Engineer: The target is the ethanolamine utilization protein EutQ from Pseudomonadota: MTTEKTLPRVMRFGDLAFQPREEKPEMAQLAEIVGEQDGTPLSAGYARLSNARIEWTVLYDEVVTVMEGSIKIHTPQGVLQAGPLDCIWLPAGTPLIYEAESALIHYCLHPSNWASARTAA

The starting antibody Fv, numbered sequentially along each chain, is: VH: EVQLVQSGAEVKKPGASVKVSCKASGYTFTKHIMHWVRQAPGQGLEWIGGISPVNGITKYRRKFQGRVTMTADTSTSTVYMELSSLRSEDTAVYYCTRVFIDDGSVAFKYWGQGTLVTVSS VL: DVQVTQSPSSLSASVGDRVTITCRSSQSLDDIDYFNGLSWYLHKPGKAPQLLIYGASYRASGVPDRFSGSGSGTDFTLTISSLQPEDFATYYCLQLNDSDGTFGQGTKVEIK

A model of the two together, with the target as the first chain:
């Protein structure tokens, strides 16, 4: 069963509904622009990080663009540090720590079904 | 403030069917798989199956194949479990529970209050 | 189907005791696509199950520090370092993967 693709549209930043992260909600808020519900293997959105130190293993291939502030991403190979307009490549399977005092990031990742595929697909 | 609220207790005769509802709130309904677990009197917890609300894909434990149907209504954020050809051993408390993923690990963090289904002649 | 065997089936202990419960899976849970889907739950009559430990060793938010989990592959352990009166309950491990979920048989912990 496949979900039909939604039509092209503009997602205005000022209209996005940021939702707190389920774990450590004080550290991150997220707003998805496009994802599995749109019939696409892409997911993209924004995250706002505030005094954050978040352990996460990426289950997807991801590019992160820093829009405001700065971020440190601790990886087994070392610390990746980025400021505005910098992009960070994060391949699937990488164990990470996201660290930021204040940052707004844009993320794009594949596949969009990374969460739903883990227990029922 | 994830909440899962289930329909009320049911009393059924052998051979009948029961349909239990689980209404979700406090999160994006389509982003998370919903599961059903039961506990018969004097027995342990037993997984029944799960459903992905975004596309309606289900997976059932083999013992329930052919007797269970799970559906999701995205307009009401509600999952349903229907169990047919009821027997006395289907007497149990039925729980809906939502999948939670953190740092690559999966678990059932959020649970409904439970629905007692009694099958007696 | 993955089989999950939990032991002991019951135990009796005093407040302050260290309690250890084990869970053995018929298949290794070390999968590169999944960091261990093994979790531990507390269940009291008349209440919904409560998540204690996920990913074999991560403590869920709000769970007291006396609860800890360990293990990998096929062998997993839940430890309660100093049993409290509110900890009498039945404890379950769960293996959950992309195919199905399997609970252990449960361990009833009684406080003397």
């Amino acid at each position: 069963m496949t979900t039909e693709k939604t039509l092209p549209r503009v997602m205005r930043f000022g209209d996005l509904a940021f939702q707190p992260r389920e774990e450590k909600p004080e550290m991150a808020q997220l707003a998805e622009i496009v994802g599995e519900q749109d019939g696409t293997p892409l997911s993209a959105g924004y995250a706002r990080l505030s005094n954050a130190r978040i352990e996460w293993t990426v289950l997807y291939d991801e590019v992160v663009t820093v829009m405001e502030g700065s971020i440190k991403i601790h990886t087994p190979q070392g610390v990746l540090q980025a400021g505005p307009l910098d992009c960070i490549w994060l391949p699937a399977g990488t164990p990470l720590i996201y660290e930021a005092e204040s940052a707004l990031i844009h993320y794009c990742l594949h596949p969009s079904n990374w969460a739903s595929a883990r227990t029922a697909a | 403030e994830v909440q899962l609220v289930q329909s009320g207790a049911e009393v059924k005769k052998p051979g009948a069917s029961v349909k239990v509802s689980c209404k979700a709130s406090g999160y994006t309904f389509t982003k998370h798989i919903m599961h059903w677990v039961r506990q018969a009197p004097g027995q342990g917890l037993e997984w029944i199956g799960g459903i992905s609300p975004v596309n309606g894909i289900t997976k059932y434990r083999r013992k329930f194949q052919g007797r269970v149907t799970m559906t999701a209504d995205t307009s009401t954020s509600t999952v349903y479990m229907e169990l047919s050809s009821l027997r006395s051993e289907d007497t149990a408390v039925y729980y809906c529970t939502r999948v939670f993923i953190d740092d690559g690990s999966v678990a059932f963090k959020y649970w409904g209050q439970g629905t007692l289904v009694t099958v007696s002649s | 189907d993955v089989q999950v065997t939990q032991s002991p089936s019951s135990l009796s202990a005093s407040v302050g005791d260290r309690v250890t419960i084990t869970c053995r899976s018929s298949q290794s849970l070390d999968d590169i696509d999944y960091f261990n889907g093994l979790s531990w739950y507390l269940h009291k009559p008349g209440k919904a199950p409560q998540l204690l430990i996920y990913g074999a060793s991560y403590r869920a938010s709000g769970v007291p520090d006396r609860f800890s989990g360990s293990g990998s592959g096929t062998d997993f352990t839940l430890t309660i370092s100093s049993l409290q009166p509110e900890d009498f309950a039945t404890y379950y491990c769960l293996q959950l993967n992309d195919s199905d979920g399997t609970f252990g048989q449960g361990t009833k912990v009684e406080i003397k």

Analyst: All structures and binding outcomes here are computed predictions, not experimental measurements.

Engineer: True or false: with heavy-chain H32Y and I101D, the antibody binds less well than the starting template.

Analyst: True, it is predicted to bind less well. Ile101 rests against target Trp114 and Ala115, while His32 only grazes target Glu22. A charge probably suits that nonpolar patch poorly, but the variant has no reliable pose, and neither mutation is isolated.

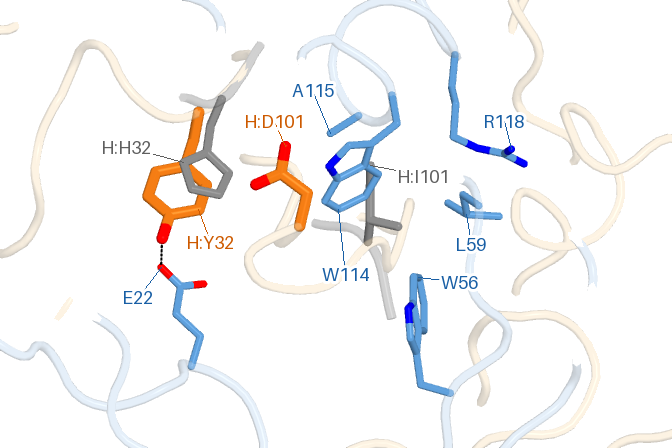
Heavy-chain H32Y and I101D, with old side chains gray, new ones orange, and target residues including Glu22, Trp114 and Ala115 blue. Only one of the repeated predictions is pictured each time, with dashes for its possible hydrogen bonds; only those that persist from model to model count as bonds in the text.

Engineer: Tell me whether heavy-chain I33N with V54L affects binding.

Analyst: It seems to: predicted binding improves greatly, and both enter the template. Ile33 lies against target Ser116 and Thr119; Asn33 keeps the Ser116 contact and hydrogen-bonds to its backbone. Leu54, like valine, meets target Glu36 and Gln37, and heavy-chain Lys59 now reaches target Ala120. The hydrogen bond plausibly helps, though either mutation could contribute.

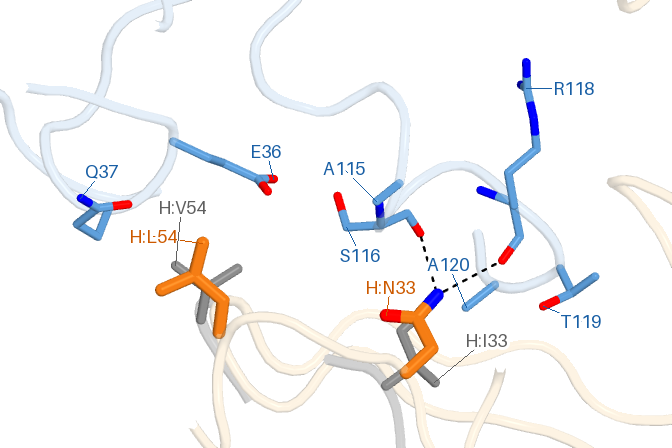
Heavy-chain I33N and V54L near target Glu36, Gln37, Ser116 and Thr119.

Engineer: Should the variant with heavy-chain L54Y and F100Q bind worse than the template?

Analyst: Yes, it is expected to bind far worse. Leu54 fits against target Glu36 and Gln37, and Phe100 against target Glu23. Tyrosine may be too bulky, or the Phe100 ring may be missed; without a trustworthy pose, the cause stays open.

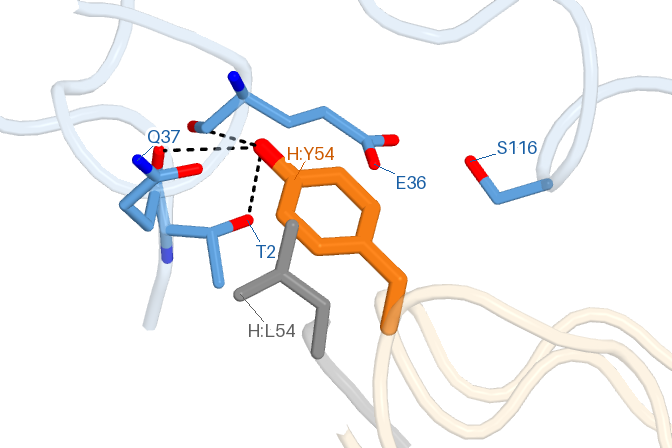
Heavy-chain L54Y near target Glu36 and Gln37.

Engineer: Does binding get worse or better with heavy-chain D103A?

Analyst: Better, the prediction says, so it joins the template. Asp103 hydrogen-bonds to target Trp56 and Thr57 but sits near negatively charged Glu55. Alanine only brushes these residues, while heavy-chain Ile101 gains contact with Trp56 and Asp102 approaches target Glu23. Relieving repulsion may outweigh the lost hydrogen bonds.

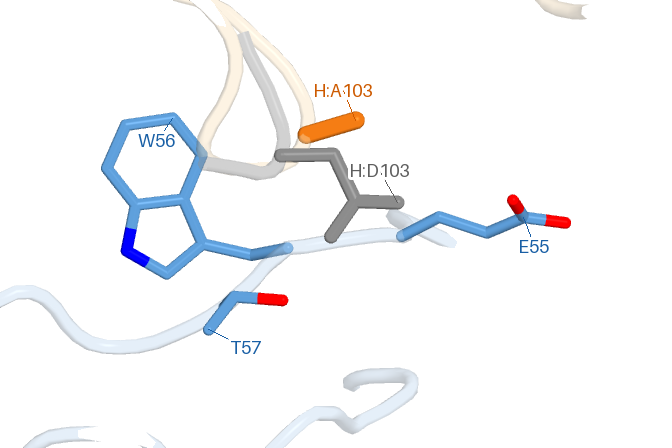
Heavy-chain D103A beside target Glu55, Trp56 and Thr57.

Engineer: Does the heavy-chain D102R variant lose affinity?

Analyst: Yes, predicted affinity falls sharply. Asp102 forms a salt bridge with target Arg21, despite lying near target Glu23. No dependable pose emerges for arginine, but it would presumably replace that bridge with repulsion.

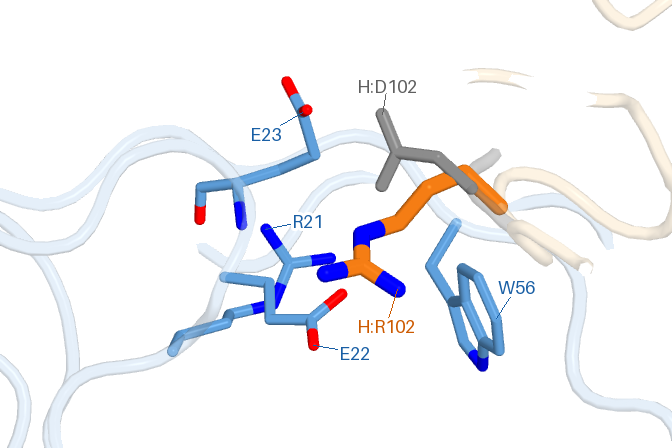
Heavy-chain D102R beside target Arg21 and Glu23.

Engineer: True or false: with heavy-chain R98N and light-chain N97I, the antibody no longer binds as well as the template.

Analyst: True, modelled binding is much weaker. Arg98 makes a salt bridge with target Glu22, whereas Asn97 scarcely reaches target Ala121. Losing the bridge is the likelier cause, but the mutations come together and the new pose is uncertain.

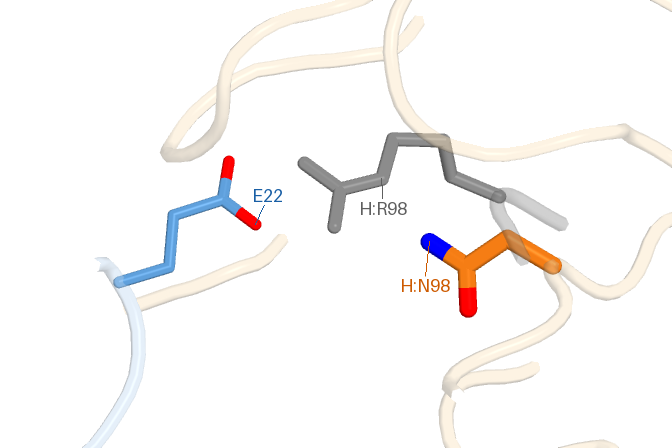
Heavy-chain R98N beside target Glu22.

Engineer: Tell me whether heavy-chain N55E with R98N affects binding.

Analyst: It seems to: predicted binding weakens greatly. Asn55 skims target Met1 and Glu36; glutamate hydrogen-bonds to target Met1, Thr2 and Thr3 but brings like charge near Glu36. Asn98 loses the bridge to target Glu22, and heavy-chain Tyr110 loses contact there, although heavy-chain His32 gains a hydrogen bond to it. Both rounds containing R98N fare badly, which implicates it without isolating it.

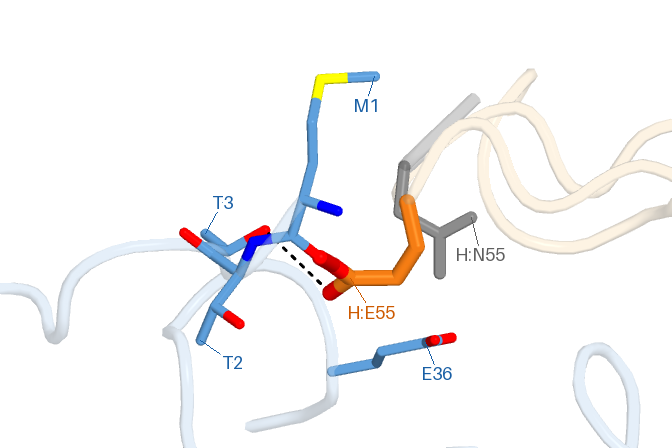
Heavy-chain N55E near target Met1, Thr2, Thr3 and Glu36.

Engineer: Should heavy-chain K31R with light-chain S99W bind worse than the template?

Analyst: Yes, far worse in the prediction. Arg31 keeps lysine's salt bridge with target Glu32 but loses its hydrogen bond to target Gln37. Ser99 hardly meets target Ala121, while tryptophan presses against target Arg118 and Thr119. Either the missing bond or the added bulk could be responsible.

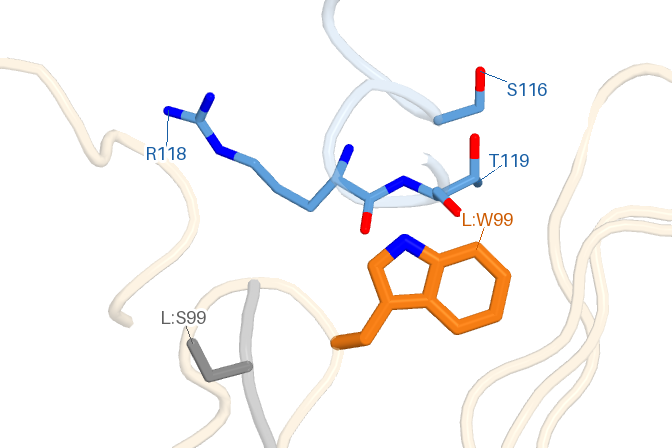
Light-chain S99W near target Arg118 and Thr119, with the old binder laid onto the new pose.

Engineer: Does binding get worse or better with heavy-chain K31L?

Analyst: Much worse, as modelled. Leucine loses both the salt bridge to target Glu32 and the hydrogen bond to Gln37, merely grazing target Gln37 and Ala115. This single mutation suggests that lysine's charged tip matters here.

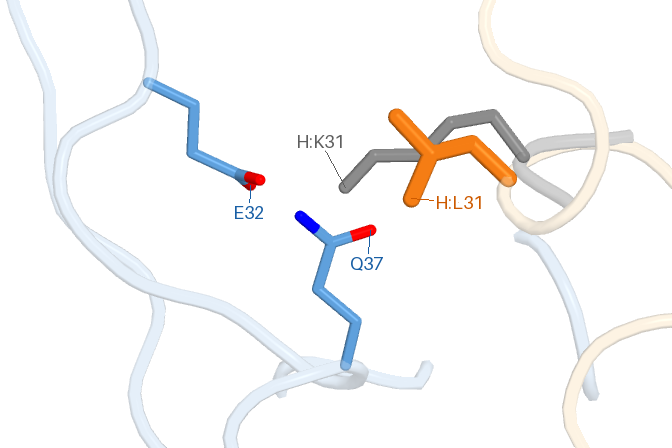
Heavy-chain K31L beside target Glu32 and Gln37.

Engineer: Does the light-chain D98S variant lose affinity?

Analyst: No, predicted affinity is about the same, and the template keeps aspartate. Asp98 lightly touches target Arg118, Ala120 and Ala121. Serine settles against Arg118 with a backbone-to-backbone hydrogen bond, but that closer contact brings no evident benefit.

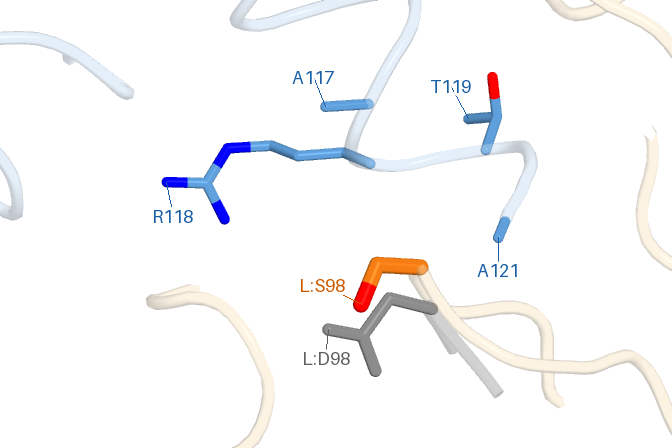
Light-chain D98S near target Arg118 and Ala121.

Engineer: True or false: with heavy-chain I101T and light-chain Y34R, the antibody binds less well.

Analyst: True, computed binding is weaker. Thr101 retains isoleucine's contacts with target Trp56 and Trp114 but loses Ala115 and Thr119. Tyr34 lies against target Ala92 and Gly93, while arginine finds no stable partner. Light-chain Phe35 and Asn36 gain hydrogen bonds to target Arg118, but lost nonpolar packing at either mutated site may cost more.

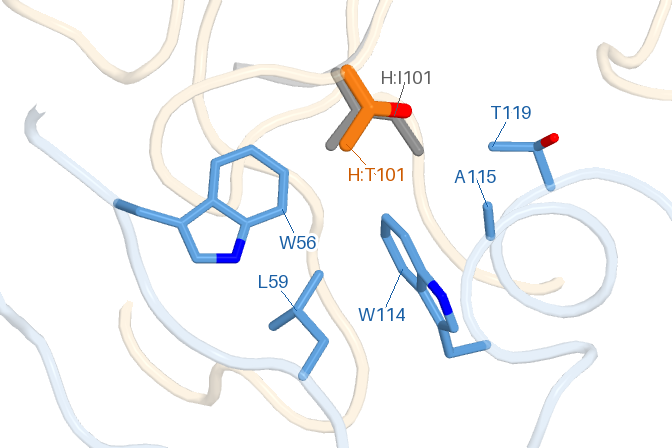
Heavy-chain I101T among target Trp56, Trp114, Ala115 and Thr119.

Engineer: Tell me whether heavy-chain S52N affects binding.

Analyst: It seems to: predicted binding improves, and the template takes it. Serine only brushes target Ser116, and asparagine is similarly marginal against target Glu36, Ser116 and Ala121, so the benefit may be indirect. Heavy-chain Trp47 and Ile57 now meet target Ala120 and Ala121 respectively, and heavy-chain His35 shifts its hydrogen bond from the backbone of target Thr119 to its side chain.

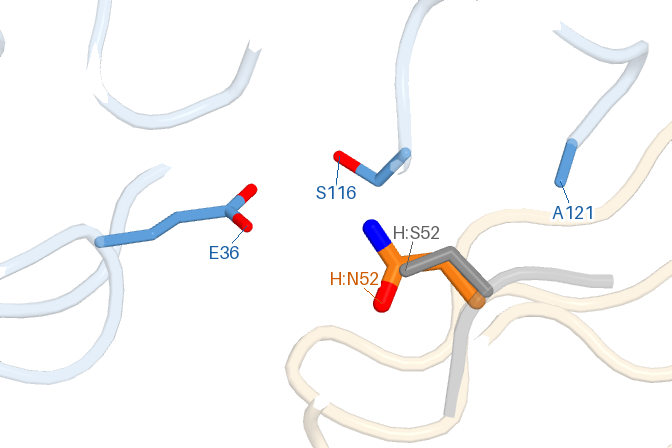
Heavy-chain S52N near target Glu36, Ser116 and Ala121.

Engineer: Should light-chain N97T bind worse than this template?

Analyst: Yes, it is expected to bind worse. In this template, Asn97 makes a backbone-to-backbone hydrogen bond with target Ala120. Threonine loses it and just skims target Arg118, while heavy-chain Ile57 leaves target Ala121. Branching close to the backbone may alter the loop's shape.

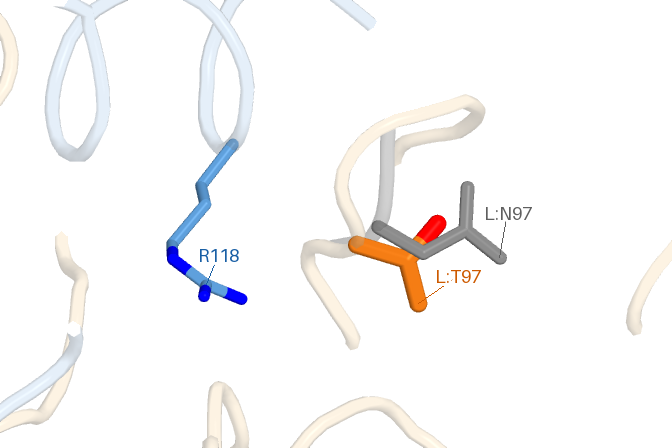
Light-chain N97T beside target Arg118.

Engineer: Does binding get worse or better with light-chain D33E and N97T together?

Analyst: Worse, by prediction. Asp33 grazes target Arg118, and glutamate holds no lasting contact. Thr97 again lacks the bond to target Ala120, and gains elsewhere, including a hydrogen bond from heavy-chain Asn52 to target Ser116, apparently do not compensate. N97T alone could explain this round.

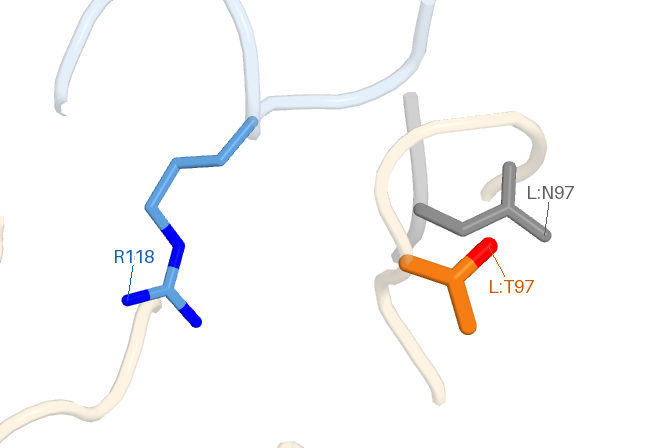
Light-chain N97T near target Arg118.

Engineer: Which design ranks best overall?

Analyst: The one carrying heavy-chain I33N, S52N, V54L and D103A, with the light chain unchanged. It has a confidently modelled interface and is predicted to bind far better than the start: VH: EVQLVQSGAEVKKPGASVKVSCKASGYTFTKHNMHWVRQAPGQGLEWIGGINPLNGITKYRRKFQGRVTMTADTSTSTVYMELSSLRSEDTAVYYCTRVFIDAGSVAFKYWGQGTLVTVSS VL: DVQVTQSPSSLSASVGDRVTITCRSSQSLDDIDYFNGLSWYLHKPGKAPQLLIYGASYRASGVPDRFSGSGSGTDFTLTISSLQPEDFATYYCLQLNDSDGTFGQGTKVEIK

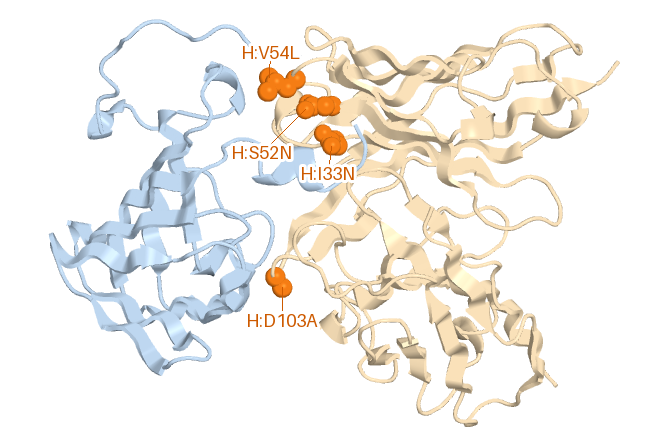
The final complex, with the target pale blue, the binder pale orange and side chains that differ from the start as orange spheres.

Engineer: What does this target want from a binder?

Analyst: The predictions favor matched charges: heavy-chain Lys31 against target Glu32, Asp102 against Arg21 and, less directly supported, Arg98 against Glu22. Heavy-chain Lys109 also pairs with target Glu23, though it is never varied.

Paired mutations suggest keeping heavy-chain Ile101 nonpolar against target Trp56 and Trp114, Phe100 against target Glu23, and Leu54 beside target Glu36 and Gln37. Along the target's Ser116 to Ala121 stretch, asparagine is favored at heavy-chain 33 and 52 and light-chain 97. Near target Glu55, small, neutral alanine is preferred to aspartate at heavy-chain 103.

The predictions disfavor breaking salt bridges or making the nonpolar contacts polar, and extra contacts alone do not guarantee a better design.